Side-chain swaps in a minibinder against an Amygdaloideae S-protein homolog

The starting design was a helical minibinder of 67 residues, and its target was an S-protein homolog from Amygdaloideae.

Target sequence: MLLLLVVHMTTLVESSNPPKKITVRITNTLEDNLDLTVHCKSKDDDLGEHLLHPGETYEFRFGRNFFQSSTLFFCGFRWPGDPKLHYFDIYSQKRDECSKCFWTVKKVGPCLYGQCFLWHDS

Starting binder sequence: NLEKEFDRLFKKYYKLLSDSDQEEFKHVYYKYESRKYQRKQAGDDDEDDEDKALLAKMRAIAAKAKQ

Backbone model:
């Protein structure tokens, strides 16, 4: 029984230093009260399509991987009246330092903490 | 089928590329995805010579991977 107690104590010590969690939030702030469809992926995951009515949000969370520095989530964004699928790298470990990455989406591009970005290849 | 090959190449090679090659890889991949969406909007599933050229470019970039 002593070995199980040692393993349990070791596990508790390791859990006091959890990996940093990142939260990405996407809020539909499109002009003209348009619905926004968002489809996010990484190289390993397809998070599916999400329809956001005006003011609605979509969130996902993941752990920062200290041994891999190339975490990327990218999303396609579309709304009625625009024939184009707009791409943006919603989280890039090389660009982003936020742990609460709360984006608001406008037709010209997504905004983070008052800074607005253009769509990929716009 | 071009769609599966684009996805396979992105999944396998993206993390193995230099920063500049990663940007070019994303550009090609996103362009193909946007063209695919536009074809679906028009009710046309037929891929064309530009889609094949994008795949060839995707493969050329993948060949630069560190492996």
């Amino acid at each position: 029984m002593l070995l199980l107690l040692v393993v349990h104590m070791t596990t508790l010590v390791e859990s006091s230093n959890p990996p940093k969690k990142i939260t990405v939030r996407i809020t539909n702030t499109l002009e003209d009260n348009l619905d926004l469809t968002v489809h996010c992926k990484s190289k390993d995951d397809d998070l599916g399509e999400h329809l956001l009515h005006p003011g609605e949000t979509y969130e996902f969370r993941f752990g920062r991987n200290f041994f891999q520095s190339s975490t990327l989530f990218f999303c396609g964004f579309r709304w009625p009246g625009d024939p184009k699928l707009h791409y943006f790298d919603i989280y890039s470990q090389k660009r982003d330092e936020c742990s609460k990455c709360f984006w608001t989406v406008k037709k010209v591009g997504p905004c983070l903490y008052g800074q607005c970005f253009l769509w990929h290849d716009s | 089928n071009l769609e599966k090959e684009f996805d396979r190449l992105f999944k396998k090679y993206y993390k193995l590329l230099s920063d500049s090659d990663q940007e070019e890889f994303k550009h090609v991949y996103y362009k193909y995805e946007s063209r695919k969406y536009q074809r679906k909007q028009a009710g046309d599933d037929d891929e064309d010579d530009e889609d094949k050229a994008l795949l060839a470019k995707m493969r050329a970039i993948a060949a630069k991977a560190k492996q």

All structures and binding outcomes here came from computation, not measurement.

The binder lay on the target's strands and adjoining loops, mainly through helix 2. There, binder Y30 packed against target F74, Y87 and H120 and hydrogen-bonded to D89, while binder Y29 touched target F74 and hydrogen-bonded to K41. Binder D19, K26 and E33 formed salt bridges with target K94, D89 and K41, respectively, and binder Y37 rested on target R78, K84 and L85. From helix 1, binder F10, Y14 and K15 met target F74, L72 and K43, in that order. Each swap below is a change to the binder, judged against the parent sequence, meaning the best design up to that point.

Variant 1. After Q22G+Y30D, the predicted affinity for the target was far lower, and no reliable pose emerged. In helix 2, Q22 had hydrogen-bonded to target K94, and Y30 had covered target F74, Y87 and H120. Aspartate would strip away that aromatic packing and put a negative charge near target D89, while glycine would lose the hydrogen bond and loosen the helix. Either could have been responsible.

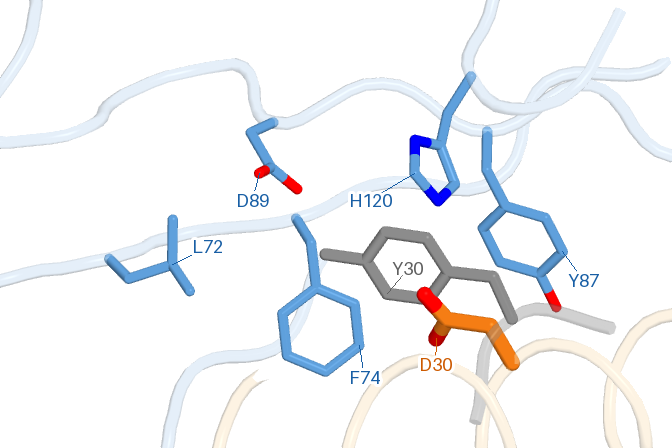
Binder Y30D beside target L72, F74, Y87, D89 and H120, with the old side chain gray, the new one orange and target residues blue. In every panel, a dashed line is a polar contact in that particular model; the discussion ignores those that don't recur across predictions.

Variant 2. With F10Y, the computed affinity of the binder fell sharply, and the complex could not be modelled with confidence. F10, in helix 1, had packed against target F74. Tyrosine adds only a hydroxyl, so this nonpolar contact may have lacked room or a hydrogen-bonding partner for it.

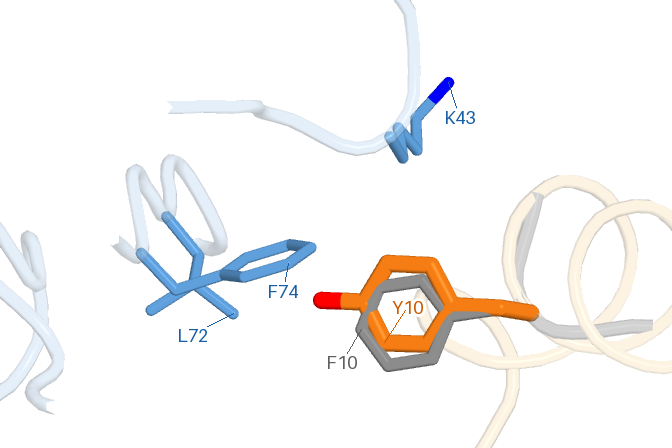
Binder F10Y, overlaid on the earlier pose, with target K43, L72 and F74.

Variant 3. The bottom line on S34Q was improved predicted binding. The short serine in helix 2 had only grazed target L85 and Y87. Glutamine packed against target L85 and hydrogen-bonded to its backbone, and that extra reach probably explained the gain. Elsewhere, binder D19 gained packing on target K94, and binder Q38 bonded to the backbone of target P83. This variant became the parent sequence.

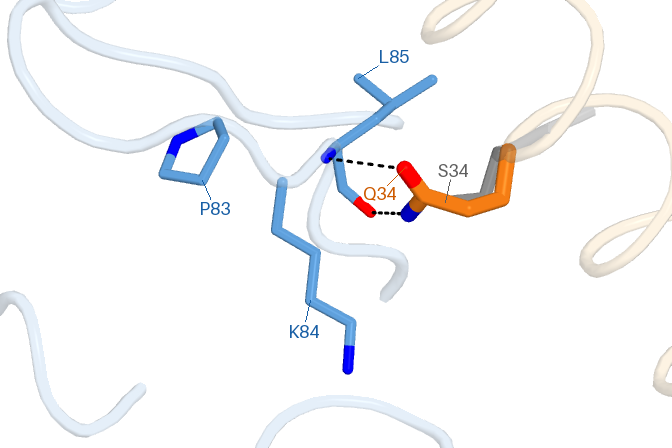
Binder S34Q with target P83, K84 and L85.

Variant 4. The prediction was that H27R+E33R+Q34N greatly weakened binding, leaving no trustworthy pose. All of these helix 2 positions had made hydrogen bonds in the parent: H27 to target D121, E33 to target Y87 and Q34 to the backbone of target L85. Arginine at 33 might have been repelled by target K41, and asparagine has less reach than glutamine, but the effects could not be separated.

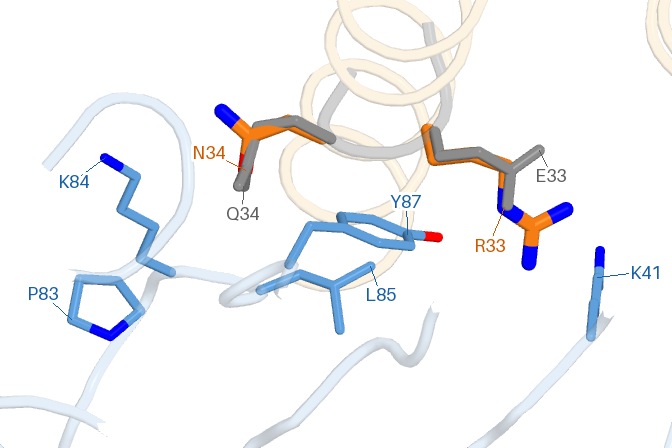
Binder E33R and Q34N, overlaid on the earlier pose, with target K41, P83, K84, L85 and Y87.

Variant 5. The E33G+D44L+M58F variant was predicted to bind the target better. E33 had packed on and hydrogen-bonded to target Y87, whereas glycine only brushed target L85 and Y87. Binder positions 44, in a loop, and 58, in helix 3, had no lasting target contact before or after. The contacts did not explain the gain, though the glutamate was evidently dispensable in this combination. All three swaps were carried forward.

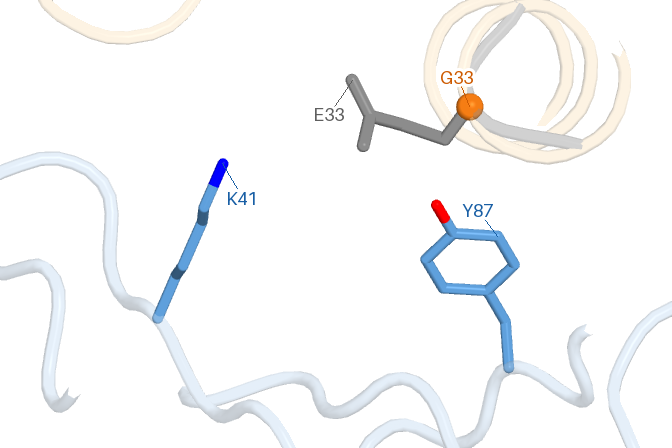
Binder E33G with target K41 and Y87.

Variant 6. After K15D+Y37F, the predicted affinity was higher. In helix 1, K15 had lain against target K43, a like charge; aspartate kept the packing and added a salt bridge. In helix 2, phenylalanine packed on target R78, K84 and L85 just as tyrosine had, so the hydroxyl seemed unnecessary. The charge reversal was the more obvious explanation, but neither swap was tested alone. Both entered the parent sequence.

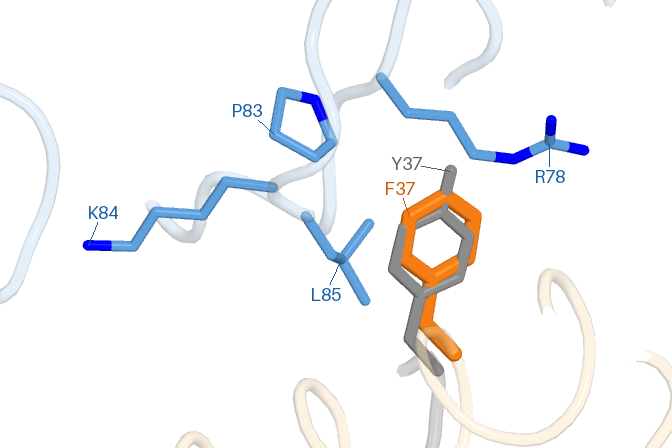
Binder Y37F with target R78, P83, K84 and L85.

Variant 7. With K11M+Q34N+F37N, the modelled affinity fell steeply. Methionine in helix 1 packed on target K43, which lysine had scarcely touched. N34 kept the backbone hydrogen bond to target L85 but packed on that residue instead of Y87. N37 bonded to the backbone of target P83 and still touched L85, but gave up the ring's packing on R78 and K84. Binder K26 also lost its packing on target L72. The new contacts apparently could not make up for the lost ones.

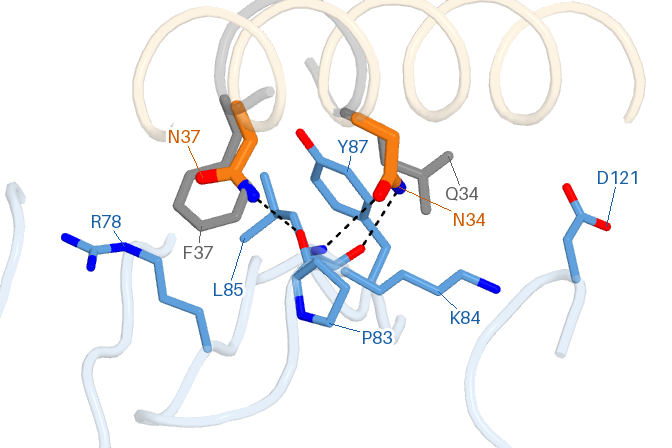
Binder F37N and Q34N with target R78, P83, K84, L85, Y87 and D121.

Variant 8. The bottom line on Y29R was much poorer predicted binding. Arginine still packed on target F74 from helix 2, but it replaced tyrosine's hydrogen bond to target K41 with a nearby like charge. Binder Q34 also lost its packing on target Y87. Repulsion and loss of the ring probably outweighed a new salt bridge between binder E3 and target K41.

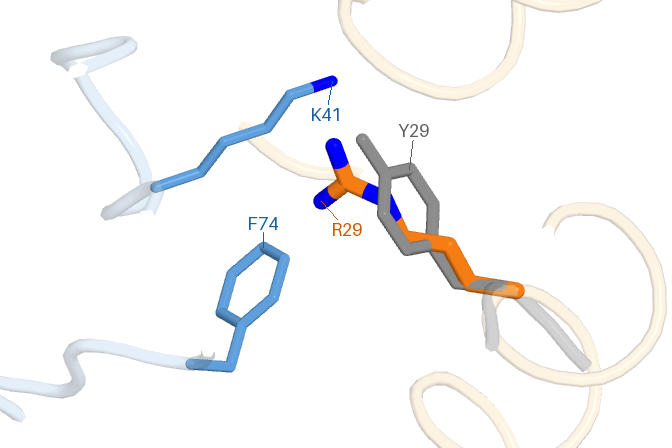
Binder Y29R with target K41 and F74.

Variant 9. The expectation was that L16K+K40E+E47P left binding about unchanged. These positions, in helix 1, helix 2 and a loop respectively, had no persistent contact with the target in either form, which probably explained the tolerance. The parent sequence was kept.

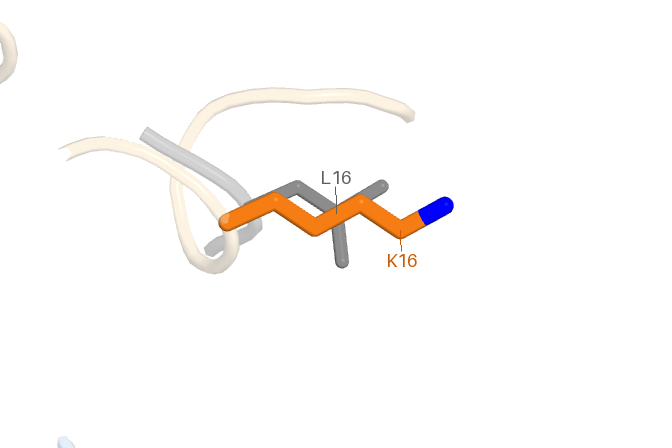
Binder L16K, with no target residue near enough to draw.

Variant 10. The K36A variant was predicted to bind about as well as the parent and was not adopted. Although position 36 lay in helix 2 beside binder F37, neither lysine nor alanine engaged the target steadily there.

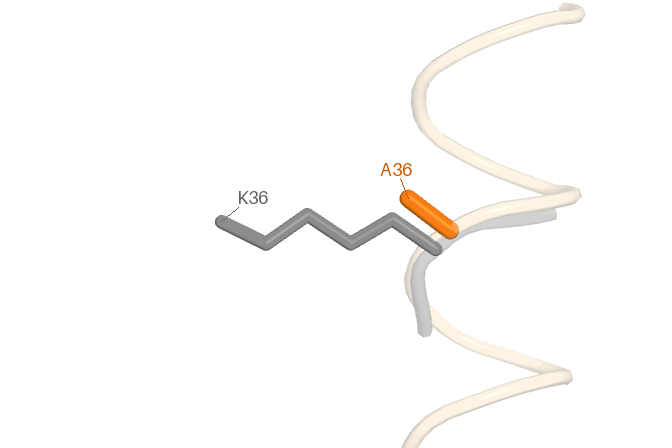
Binder K36A, with no target residue within drawing range.

Variant 11. After R8A, the computed affinity was essentially the same. Neither side chain at this helix 1 position made a lasting target contact, so the charge seemed to contribute little. R8 stayed in the parent.

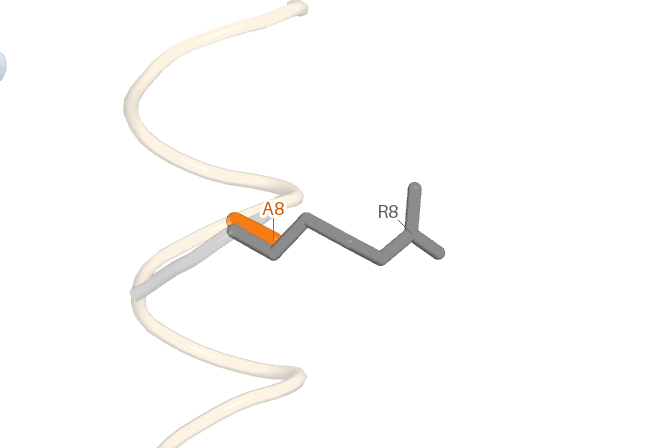
Binder R8A, with no target residue close enough to show.

Variant 12. With F10L+D19E+G33A, the predicted affinity fell a long way. Leucine still touched target K43 and F74, though with a smaller, nonaromatic surface. Glutamate at 19, in helix 2, kept the packing on target K94 but lost the salt bridge. Alanine at 33 packed on target Y87, while binder Q34 lost its own contact there. Poorer fit at any of these sites could have contributed.

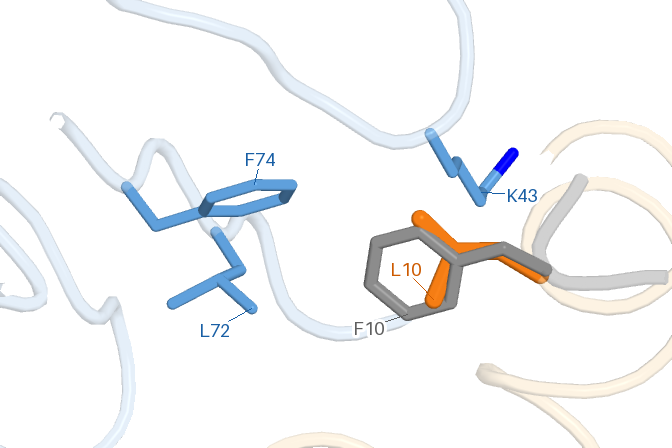
Binder F10L with target K43, L72 and F74.

Variant 13. The bottom line on D19L+Y30L+Q34H was far poorer predicted binding, in a shifted pose. L19 no longer held target K94. L30 packed on target K41, F74, C75 and Y87, without tyrosine's links to D89 and H120. H34 left target L85 and Y87 to hydrogen-bond with E49 and R78. Binder D7, D15 and Q22 lost contacts with target K41, K43 and K94, respectively. Binder E23 gained a hydrogen bond to target H120 but neared the like-charged D89, and binder E3 neared target D46. The new placement appeared to match charges less well.

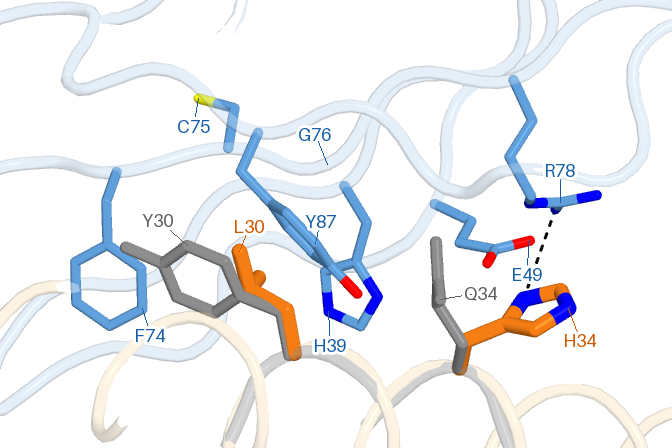
Binder Y30L and Q34H, with the old binder overlaid on the new pose, beside target H39, E49, F74, C75, G76, R78 and Y87.

Variant 14. The prediction was that Q38E left binding much as it was. Q38, in helix 2, had no steady target contact in this parent, and glutamate only skimmed target P83. Binder Y29 lost its hydrogen bond to target K41, suggesting that this bond was not critical by itself. The swap was not kept.

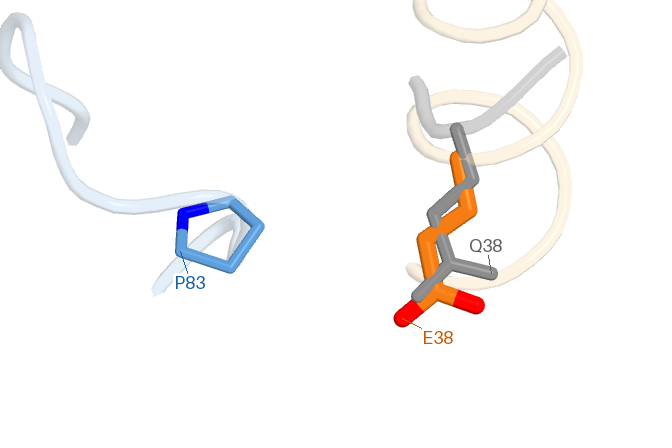
Binder Q38E with target P83.

Variant 15. The K40E variant was predicted to bind about equally well. As in variant 9, neither charge at this helix 2 position engaged the target. Binder H27 gained packing on target D121 without evident benefit, and the parent sequence stood.

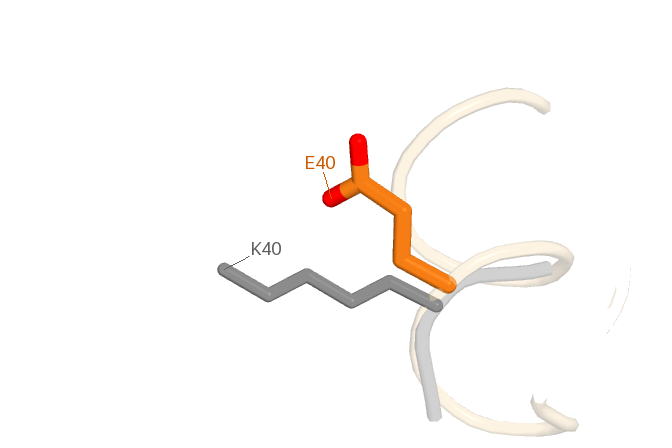
Binder K40E, with no target residue in range to be drawn.

Variant 16. After D7P+F10M+Y30K, the predicted affinity was much lower, and no dependable pose was found. D7 had formed a salt bridge with target K41; proline could not, and might have distorted helix 1. The other swaps replaced rings that had packed on target F74 with flexible chains. The loss could not be assigned to any one change.

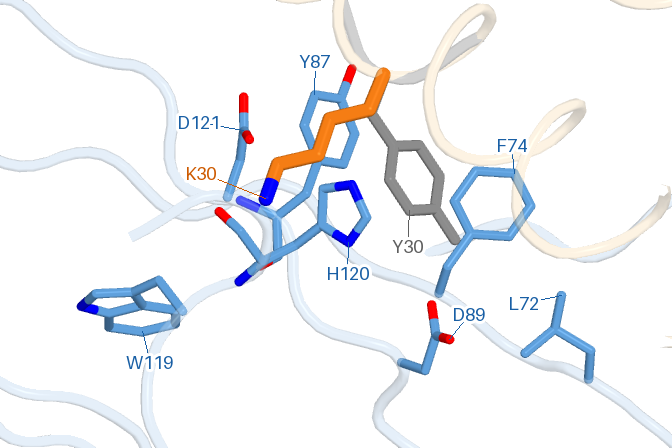
Binder Y30K, overlaid on the earlier pose, with target L72, F74, Y87, D89, W119, H120 and D121.

Variant 17. With Y30L, the modelled affinity fell sharply and the binder shifted. Leucine packed on target K41, F74, C75 and Y87, but lost the contact with H120 and the hydrogen bond to D89. Binder D7, D15 and D19 lost contacts with target K41, K43 and K94, respectively. Binder E23 bonded to target Y87, but binder E3 and E23 approached the acidic target D46 and D89. This swap alone reproduced much of the shift in variant 13, suggesting that tyrosine's ring and hydroxyl held the binder in register.

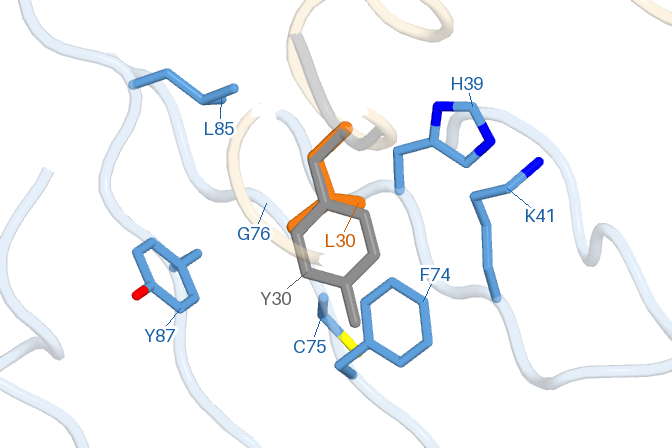
Binder Y30L, with the old binder overlaid on the new pose, beside target H39, K41, F74, C75, G76, L85 and Y87.

The best design overall was variant 6, carrying K15D+E33G+S34Q+Y37F+D44L+M58F. It was predicted to bind far better than the starting design, with a confidently modelled interface.

Final binder sequence: NLEKEFDRLFKKYYDLLSDSDQEEFKHVYYKYGQRKFQRKQAGLDDEDDEDKALLAKFRAIAAKAKQ

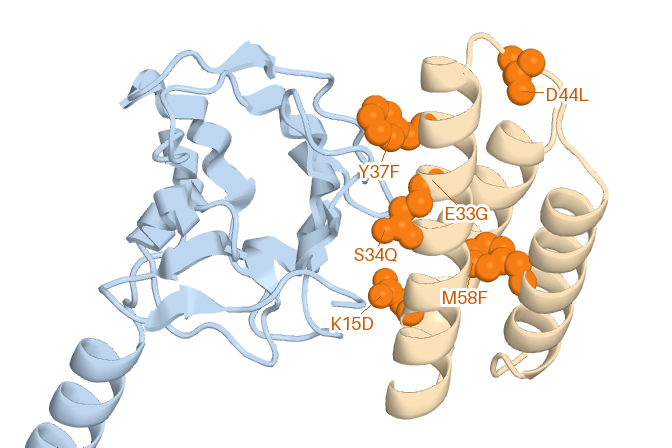
The whole final complex, with the target pale blue, the binder pale orange and side chains that differ from the start as orange spheres.

For this target, the predictions favored an aromatic center: binder F10, Y29 and Y30 on target F74, with Y30 also reaching target Y87, H120 and D89. Binder Y14 and K26 covered target L72, and K26 paired with target D89, though neither was varied. Around that center, the favored design set aspartates at binder 7, 15 and 19 against target K41, K43 and K94, with binder Q22 also bonding to K94. Further along helix 2, it used glycine at 33, glutamine at 34 to reach the backbone of target L85, and a ring at 37 to cover target R78, K84 and L85.

The predictions argued against tyrosine at binder 10, arginine at 29 beside target K41, and replacing Y30, even with hydrophobic leucine. Asparagine at 34 or 37 and other residues at 19 fared badly too, but only in combinations. The swaps tried at binder 8, 16, 36, 38, 40 and 47 made little difference to predicted binding.